# Side chains at the interface of a DUF5318 minibinder

Our target is a DUF5318 domain-containing protein from Streptosporangiaceae.

Target sequence: MWSQRRVVDYGLAKRAAVRSLHSGRASRGDVCDAQPYLLRAARHFGEPTERLCPVCERENVTNVTYVYGECLGRHAGQAKVTSELITMAHDYDEFRVYVVEVCQGCSWNHLTVSYVLGNGPPDLVGQA

Starting minibinder: QKEVEKEISVTIKKKGGYYFIDIELKEKDASKYFFVYAEKIEKVVKEADLSAEEKSSLEYKAVLKLMFN

Co-folded model of the target and the binder:
């Protein structure tokens, strides 16, 4: 069974970003700024969700997962699908996973969660 | 030389009523040393005298800037 370690939940930050938009402190351009590379990744490697985009409310967001780590070599910064993560968790001692939600319709994008995977020693935070 | 390429300057500034993070890199491709950069950002944000919500907001924006600079 694969355990996620050092889990960071960006839900509060996401809620704050949406709140800033609704209050007028942020514009659409401040939050709907997904780069073309991210939008292409969402199309080709994106994993659909059942969660409606919080900005446009017209379509569901897509998750795009990125991996980073000193041991990853050429994999560092690449978008990965779930099956690749499972394989990499066997092959590498430690790497971080960042999941970005993206609305392909309006270019909303935000981190949802990050965590550590790998076959290295467990993190104390992840042992609960 | 490799140490210069890993250099990152991280500054937390206040503008209006909110905090934002400035990042300067020597390396043009942020993904090359992303793990090093992310750890340095994490440390700066963790040590800041800010609320948990403010820290989370700064960290997510900084990570997105690194991912898609």
């Amino acid at each position: 069974m694969w355990s996620q370690r050092r889990v960071v939940d960006y839900g509060l930050a996401k809620r704050a970003a949406v709140r800033s938009l609704h209050s007028g402190r942020a514009s659409r351009g401040d939050v709907c700024d997904a780069q073309p590379y991210l939008l292409r990744a969402a199309r080709h490697f994106g994993e659909p969700t059942e969660r409606l985009c919080p900005v446009c409310e017209r379509e569901n967001v897509t998750n795009v997962t990125y991996v980073y780590g000193e041991c990853l070599g050429r994999h560092a910064g690449q978008a990965k699908v779930t099956s690749e993560l499972i394989t990499m968790a066997h092959d590498y001692d430690e790497f971080r996973v960042y999941v970005v939600e993206v609305c392909q319709g309006c270019s909303w994008n935000h981190l949802t969660v990050s965590y550590v995977l790998g076959n290295g020693p467990p993190d104390l935070v992840g042992q609960a | 030389q490799k140490e210069v390429e890993k250099e990152i300057s991280v500054t937390i500034k206040k503008k209006g009523g909110y905090y934002f993070i400035d990042i300067e890199l020597k390396e043009k491709d942020a993904s090359k040393y992303f793990f090093v950069y992310a750890e340095k950002i994490e440390k700066v944000v963790k040590e800041a005298d800010l609320s948990a919500e403010e820290k989370s907001s700064l960290e997510y924006k900084a990570v997105l800037k690194l991912m898609f600079n």

Every structure and every verdict on binding here is computed rather than measured.

## The binder's second and third helices

Our first step makes the substitutions F34→D + S56→L + Y60→K in the starting binder. Honestly, this mutant looks like a setback in predicted binding. Originally, F34 rests against target Y68 and Y98, Y60 against target Y10 and H110, and S56 grazes target A13. The variant has no reliable pose, but charges plausibly suit those aromatic surfaces poorly. The start remains the template, our best design so far.

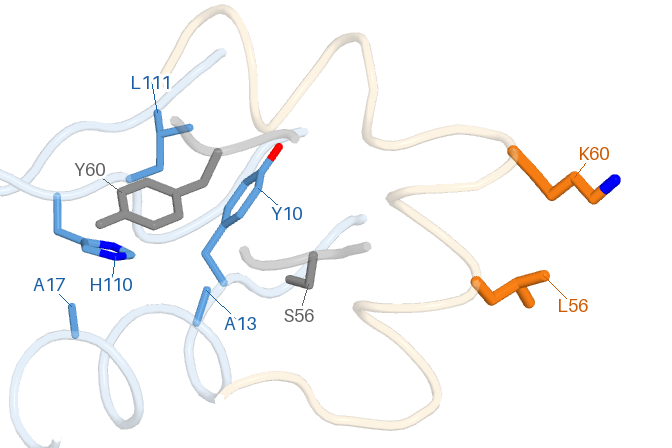
Y60→K and S56→L, overlaid on the earlier pose near target Y10, A13 and H110, with old side chains gray, new ones orange and target residues blue. Each close-up shows one of several predicted models, with close polar atoms joined by dashes; the discussion ignores those that don't recur across predictions.

After E39→D + E53→I + L64→F, the binder is expected to lose affinity relative to the template. E39 has no steady partner, but E53 forms a salt bridge with target R19, and L64 leans on target L111. Isoleucine cannot keep that bridge, and phenylalanine may crowd its site, although the uncertain placement lets us confirm neither explanation.

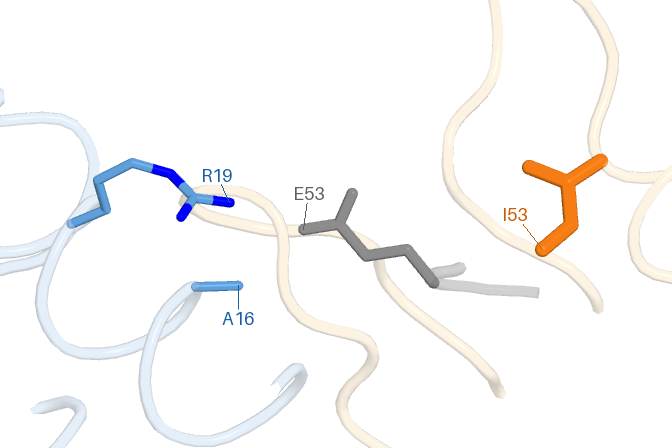
E53→I, overlaid on the earlier pose beside target A16 and R19.

The E42→Q + M67→L variant shows reduced binding in the prediction. E42 makes no lasting contact, whereas M67 nestles among target Y66, Y68, Y98 and V100. We get no dependable new structure, but branched leucine may fit those rings less well than flexible methionine.

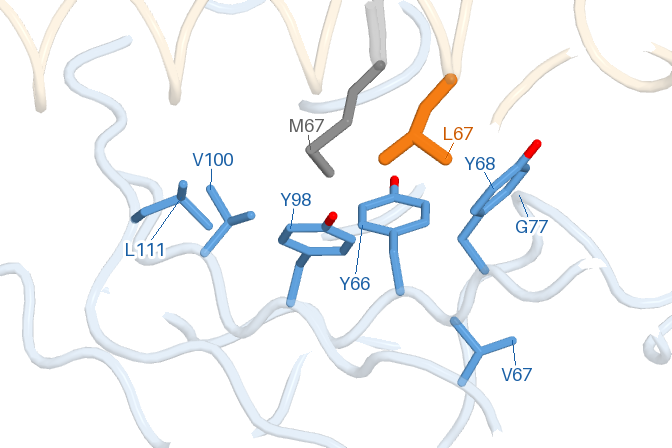
M67→L among target Y66, Y68, Y98 and V100.

With G16→N + E53→W + Y60→S, the prediction is that the binder may well hold the target far more avidly. N16, in a loop, gains a hydrogen bond to the backbone of target G24. W53 trades the salt bridge for nonpolar contact with target L12 and A16. S60 keeps tyrosine's neighbors and adds hydrogen bonds to target H110 and the backbone of L111.

Binder Y18 also reaches target R25, and S57 reaches target A13, so perhaps the smaller serine lets the proteins settle closer. We cannot divide the credit, and all three substitutions enter the template.

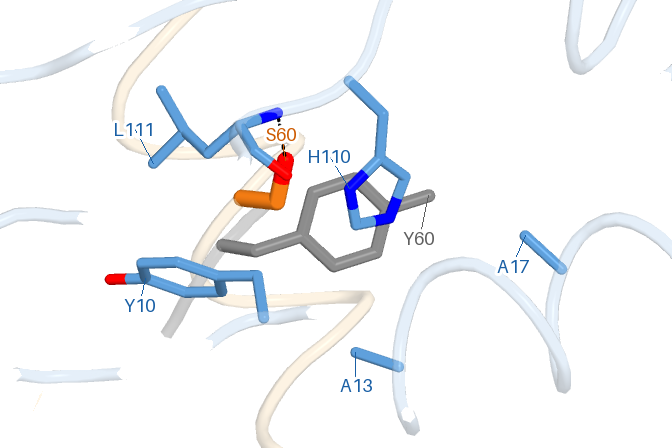
Y60→S beside target Y10, H110 and L111.

## The rim at target Y98

Introducing A38→L into the binder increases its predicted affinity. Alanine, on the second helix, makes no steady contact, and leucine only brushes target Y98. Some contacts elsewhere disappear, including binder F20 with target D30, so the contacts hardly explain the gain. Leucine may help support the helix. We carry it forward.

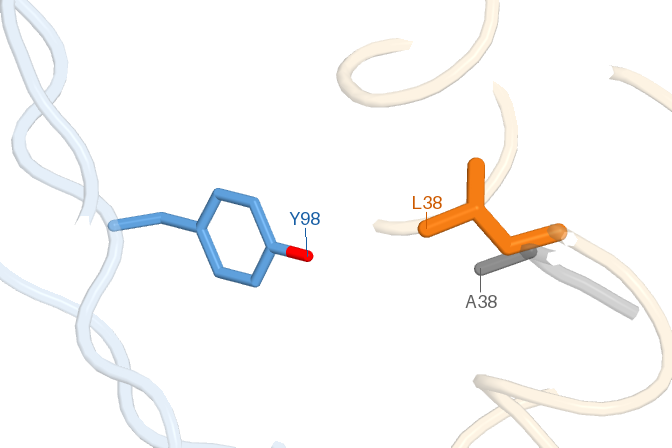
A38→L beside target Y98.

The next step is L38→N at that same binder position. Honestly, the modelled mutant looks like a large loss. Leucine's light touch on target Y98 gives way to a complex that cannot be placed reliably. Asparagine is polar and a poorer helix former than leucine or alanine, which suggests this position needs a nonpolar, helix-friendly residue. Leucine stays.

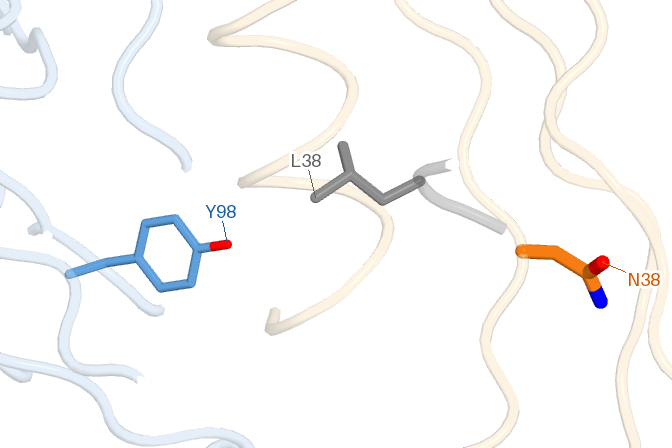
L38→N, overlaid on the earlier pose next to target Y98.

## The target's aspartates and tyrosines

After K61→N + L64→F, computed affinity falls far below the template's. K61 normally forms a salt bridge with target D33 and a hydrogen bond to the backbone of D30, while L64 fits against target V100, H110 and L111. No clear pose emerges. Lost charge, added bulk or both could be responsible.

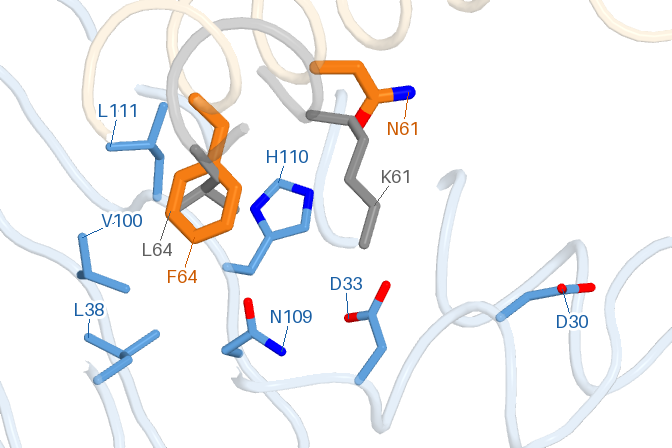
K61→N and L64→F near target D30, D33, V100, H110 and L111.

The F35→K variant shows weaker predicted binding. Phenylalanine lies against target Y68 and R96, while lysine only skims target E70. Opposite charges are now close, but they form no salt bridge, and apparently proximity does not repay the loss of the ring.

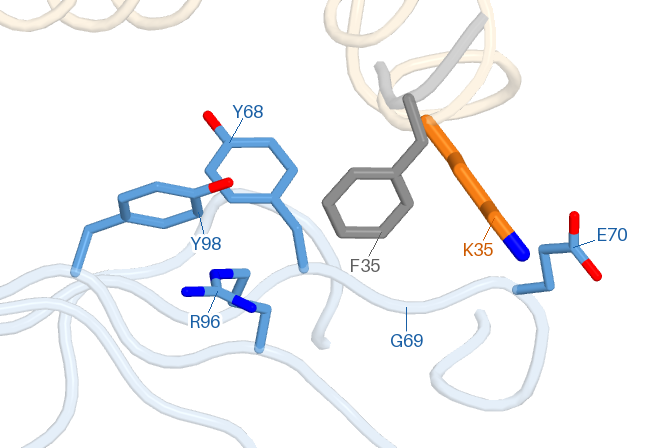
F35→K among target Y68, E70 and R96.

With F68→I, the binder is predicted to hold the target much less avidly. At the end of the third helix, F68 spans target Q35, Y37, L38 and Y66. Isoleucine reaches only Q35. Because this substitution comes alone, we can infer that being hydrophobic is insufficient here: the patch seems to need the ring's breadth.

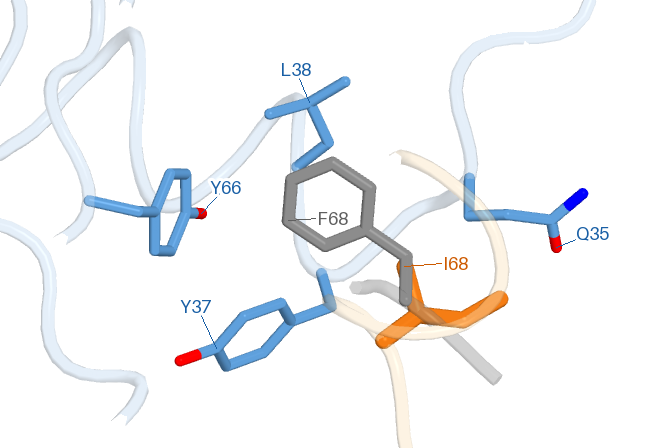
F68→I against target Q35, Y37, L38 and Y66.

Introducing S56→L + K61→S lowers the computed affinity. Position 56 goes from grazing target A13 to resting on target Y10, but S61 keeps neither of lysine's links to target D30 and D33. The lost polar interactions probably outweigh the new packing.

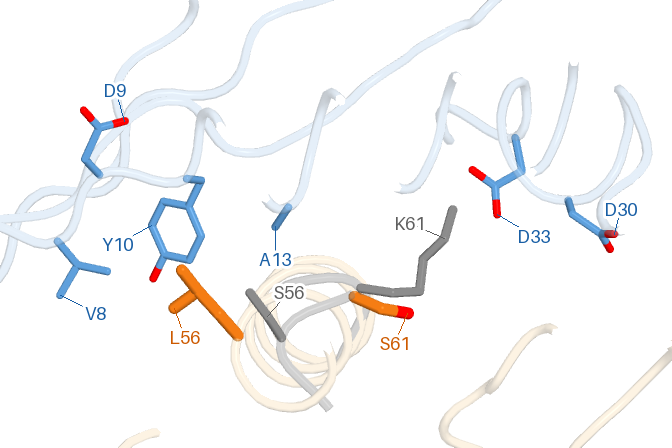
S56→L and K61→S near target Y10, A13, D30 and D33.

Now take F34→S + K61→L. Honestly, this mutant looks far worse in the prediction. Its placement is unresolved, so we reason from what is removed. Serine cannot cover target Y68 and Y98 as a ring does, and leucine offers target D33 no positive charge. Either loss could matter.

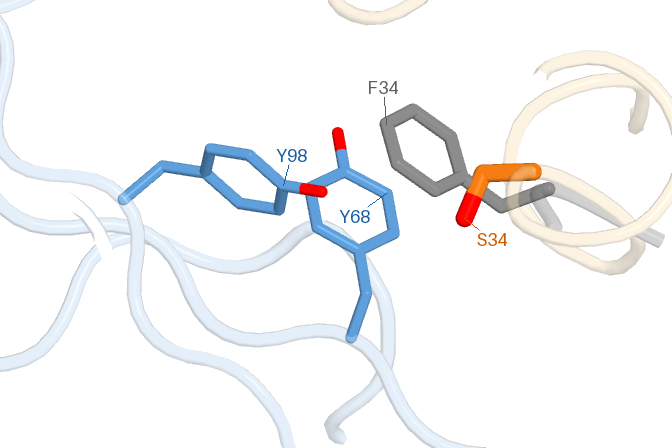
F34→S, overlaid on the earlier pose by target Y68 and Y98.

After S60→V + M67→K, we expect a large loss of affinity. In the template, S60 sits against target Y10, and M67 against target Y66, Y68 and Y98; the variant gives no trustworthy arrangement. Valine removes a hydroxyl and adds branching, while lysine would put a charge among the tyrosines, where shedding its water is probably costly.

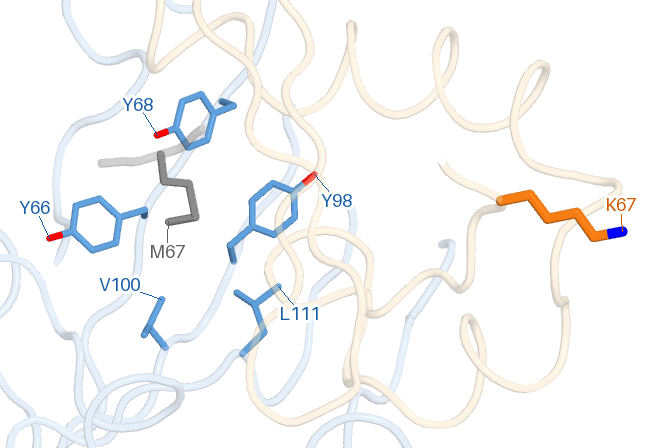
M67→K, overlaid on the earlier pose among target Y66, Y68 and Y98.

The W53→E + M67→L variant shows sharply reduced binding as modelled. Glutamate keeps target L12 but loses A16, and the original salt bridge does not return. Leucine keeps target Y66 and Y68 but loses Y98. Binder L64 also lets go of target H110 and L111, suggesting that the third helix sits differently, though we cannot blame one substitution alone.

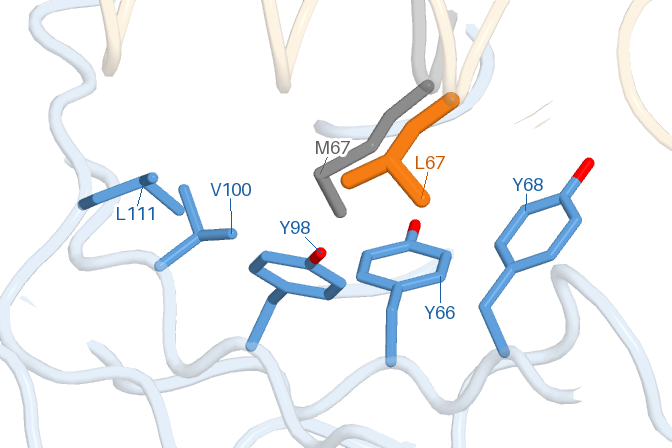
M67→L beside target Y66, Y68, Y98 and L111.

## The target loop around E70 and A76

With S31→Q + F35→H, the modelled binder may well bind far less avidly. S31, in a binder loop, tucks against target A76 and hydrogen-bonds to its backbone. The longer glutamine merely brushes target Y68, A76 and G77, perhaps because the space suits a short side chain. H35 gives up phenylalanine's packing and finds no steady partner.

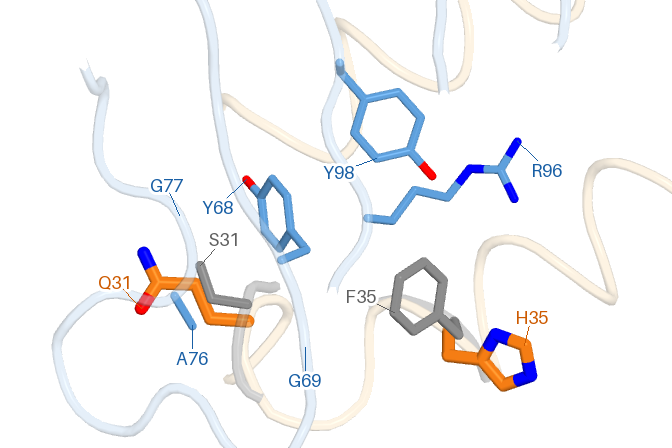
S31→Q and F35→H near target Y68, A76, G77 and R96.

Introducing F34→W + F35→H raises the predicted affinity. W34 preserves the aromatic contacts with target Y68 and Y98 and adds a hydrogen bond to Y98, something phenylalanine's ring cannot offer. H35 exchanges packing on target Y68 and R96 for a hydrogen bond to E70. Farther away, binder S57 gains a hydrogen bond to target H110.

Notice that the same histidine has no partner in the previous step, so its role seems to depend on its neighbors. Both substitutions join the template, with the credit shared.

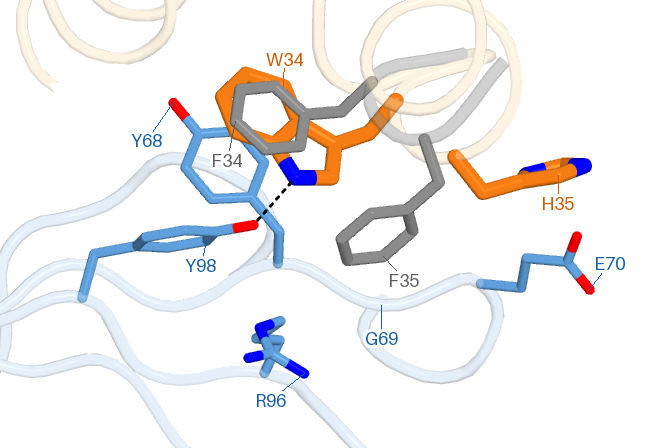
F34→W and F35→H beside target Y68, E70 and Y98.

## The target surface around R25 and D30

Our next step is Y18→Q + H35→Y + F68→M. Honestly, predicted binding looks much poorer. Y18, on the binder's second strand, covers target S20, R25, A26 and D30. This step removes that ring, replaces the partner of target E70, and takes away the ring beside target Y37 and Y66. Without a credible pose, we cannot separate their effects.

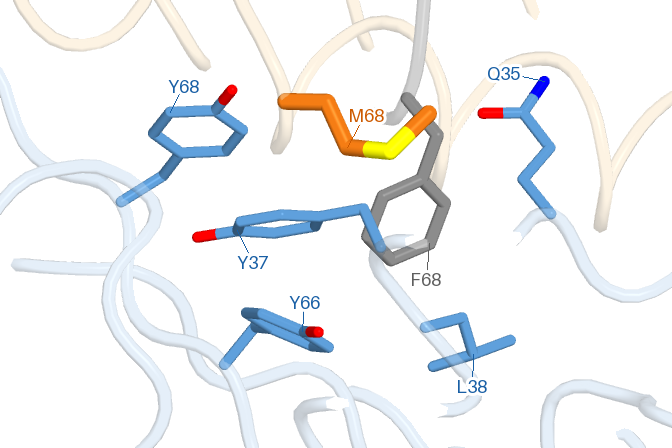
F68→M near target Q35, Y37, L38 and Y66.

After Y18→F + S57→E, the binder is expected to show less affinity than the template. F18 lacks tyrosine's hydroxyl and loses target R25 while keeping its other neighbors. E57 touches target A13 and A17 but drops the hydrogen bond to H110, and binder S60 loses that histidine too. Disturbing this small polar network may contribute, as may the lost arginine contact.

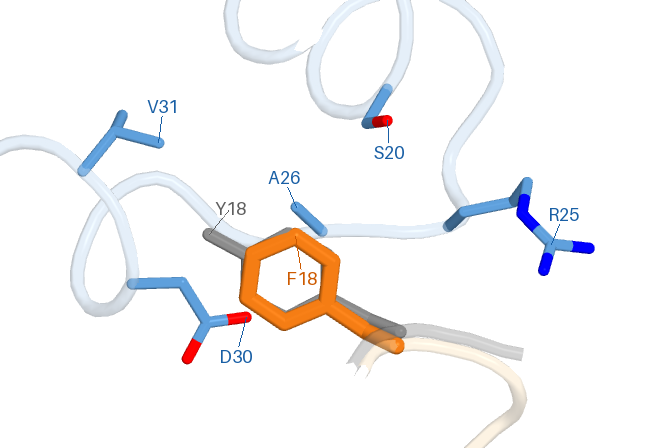
Y18→F among target S20, R25, A26 and D30.

The G17→Y + L38→H + K61→R variant shows greatly reduced computed binding. Y17 turns a glancing contact with target R25 into real packing, and H38 does likewise with target Y98, adding a hydrogen bond. But R61, although still positive, loses target D30 and D33, and binder S57 loses target A13 and H110. Those losses may dominate, or replacing the loop glycine and helical leucine may strain the binder.

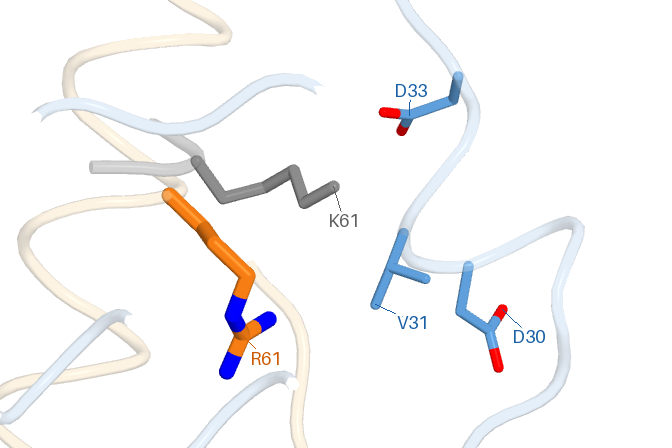
K61→R near target D30, V31 and D33.

## The whole interface

The best design overall carries G16→N + F34→W + F35→H + A38→L + E53→W + Y60→S. It has a confidently modelled interface and is predicted to bind far better than the start.

Final sequence: QKEVEKEISVTIKKKNGYYFIDIELKEKDASKYWHVYLEKIEKVVKEADLSAWEKSSLESKAVLKLMFN

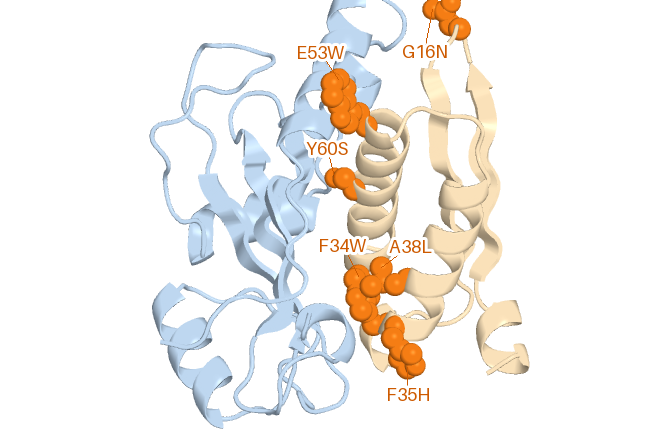
The final complex, with the target pale blue, the binder pale orange and side chains that differ from the start as orange spheres.

So what does this target want? The predictions favor a hydrophobic face on the binder's third helix: V63 and L64 against target L111, flexible M67 among the target's tyrosines, and broad F68 beside target Y37. Earlier on that helix, they favor W53 against target L12, small hydroxyl side chains at 57 and 60 for target H110, and lysine at 61 for target D30 and D33.

On the second helix, they favor W34 and H35 together, rings that can hydrogen-bond to target Y98 and E70, with leucine at 38. Binder Y18 covers the surface around target R25, and small S31 fits beside target A76.

The clearest things to avoid in the binder are lysine at 35, asparagine at 38 and isoleucine at 68, each tested alone. Combined substitutions also argue, less directly, against removing the ring at 34, enlarging L64, or replacing K61 or M67, even with side chains as similar as arginine and leucine.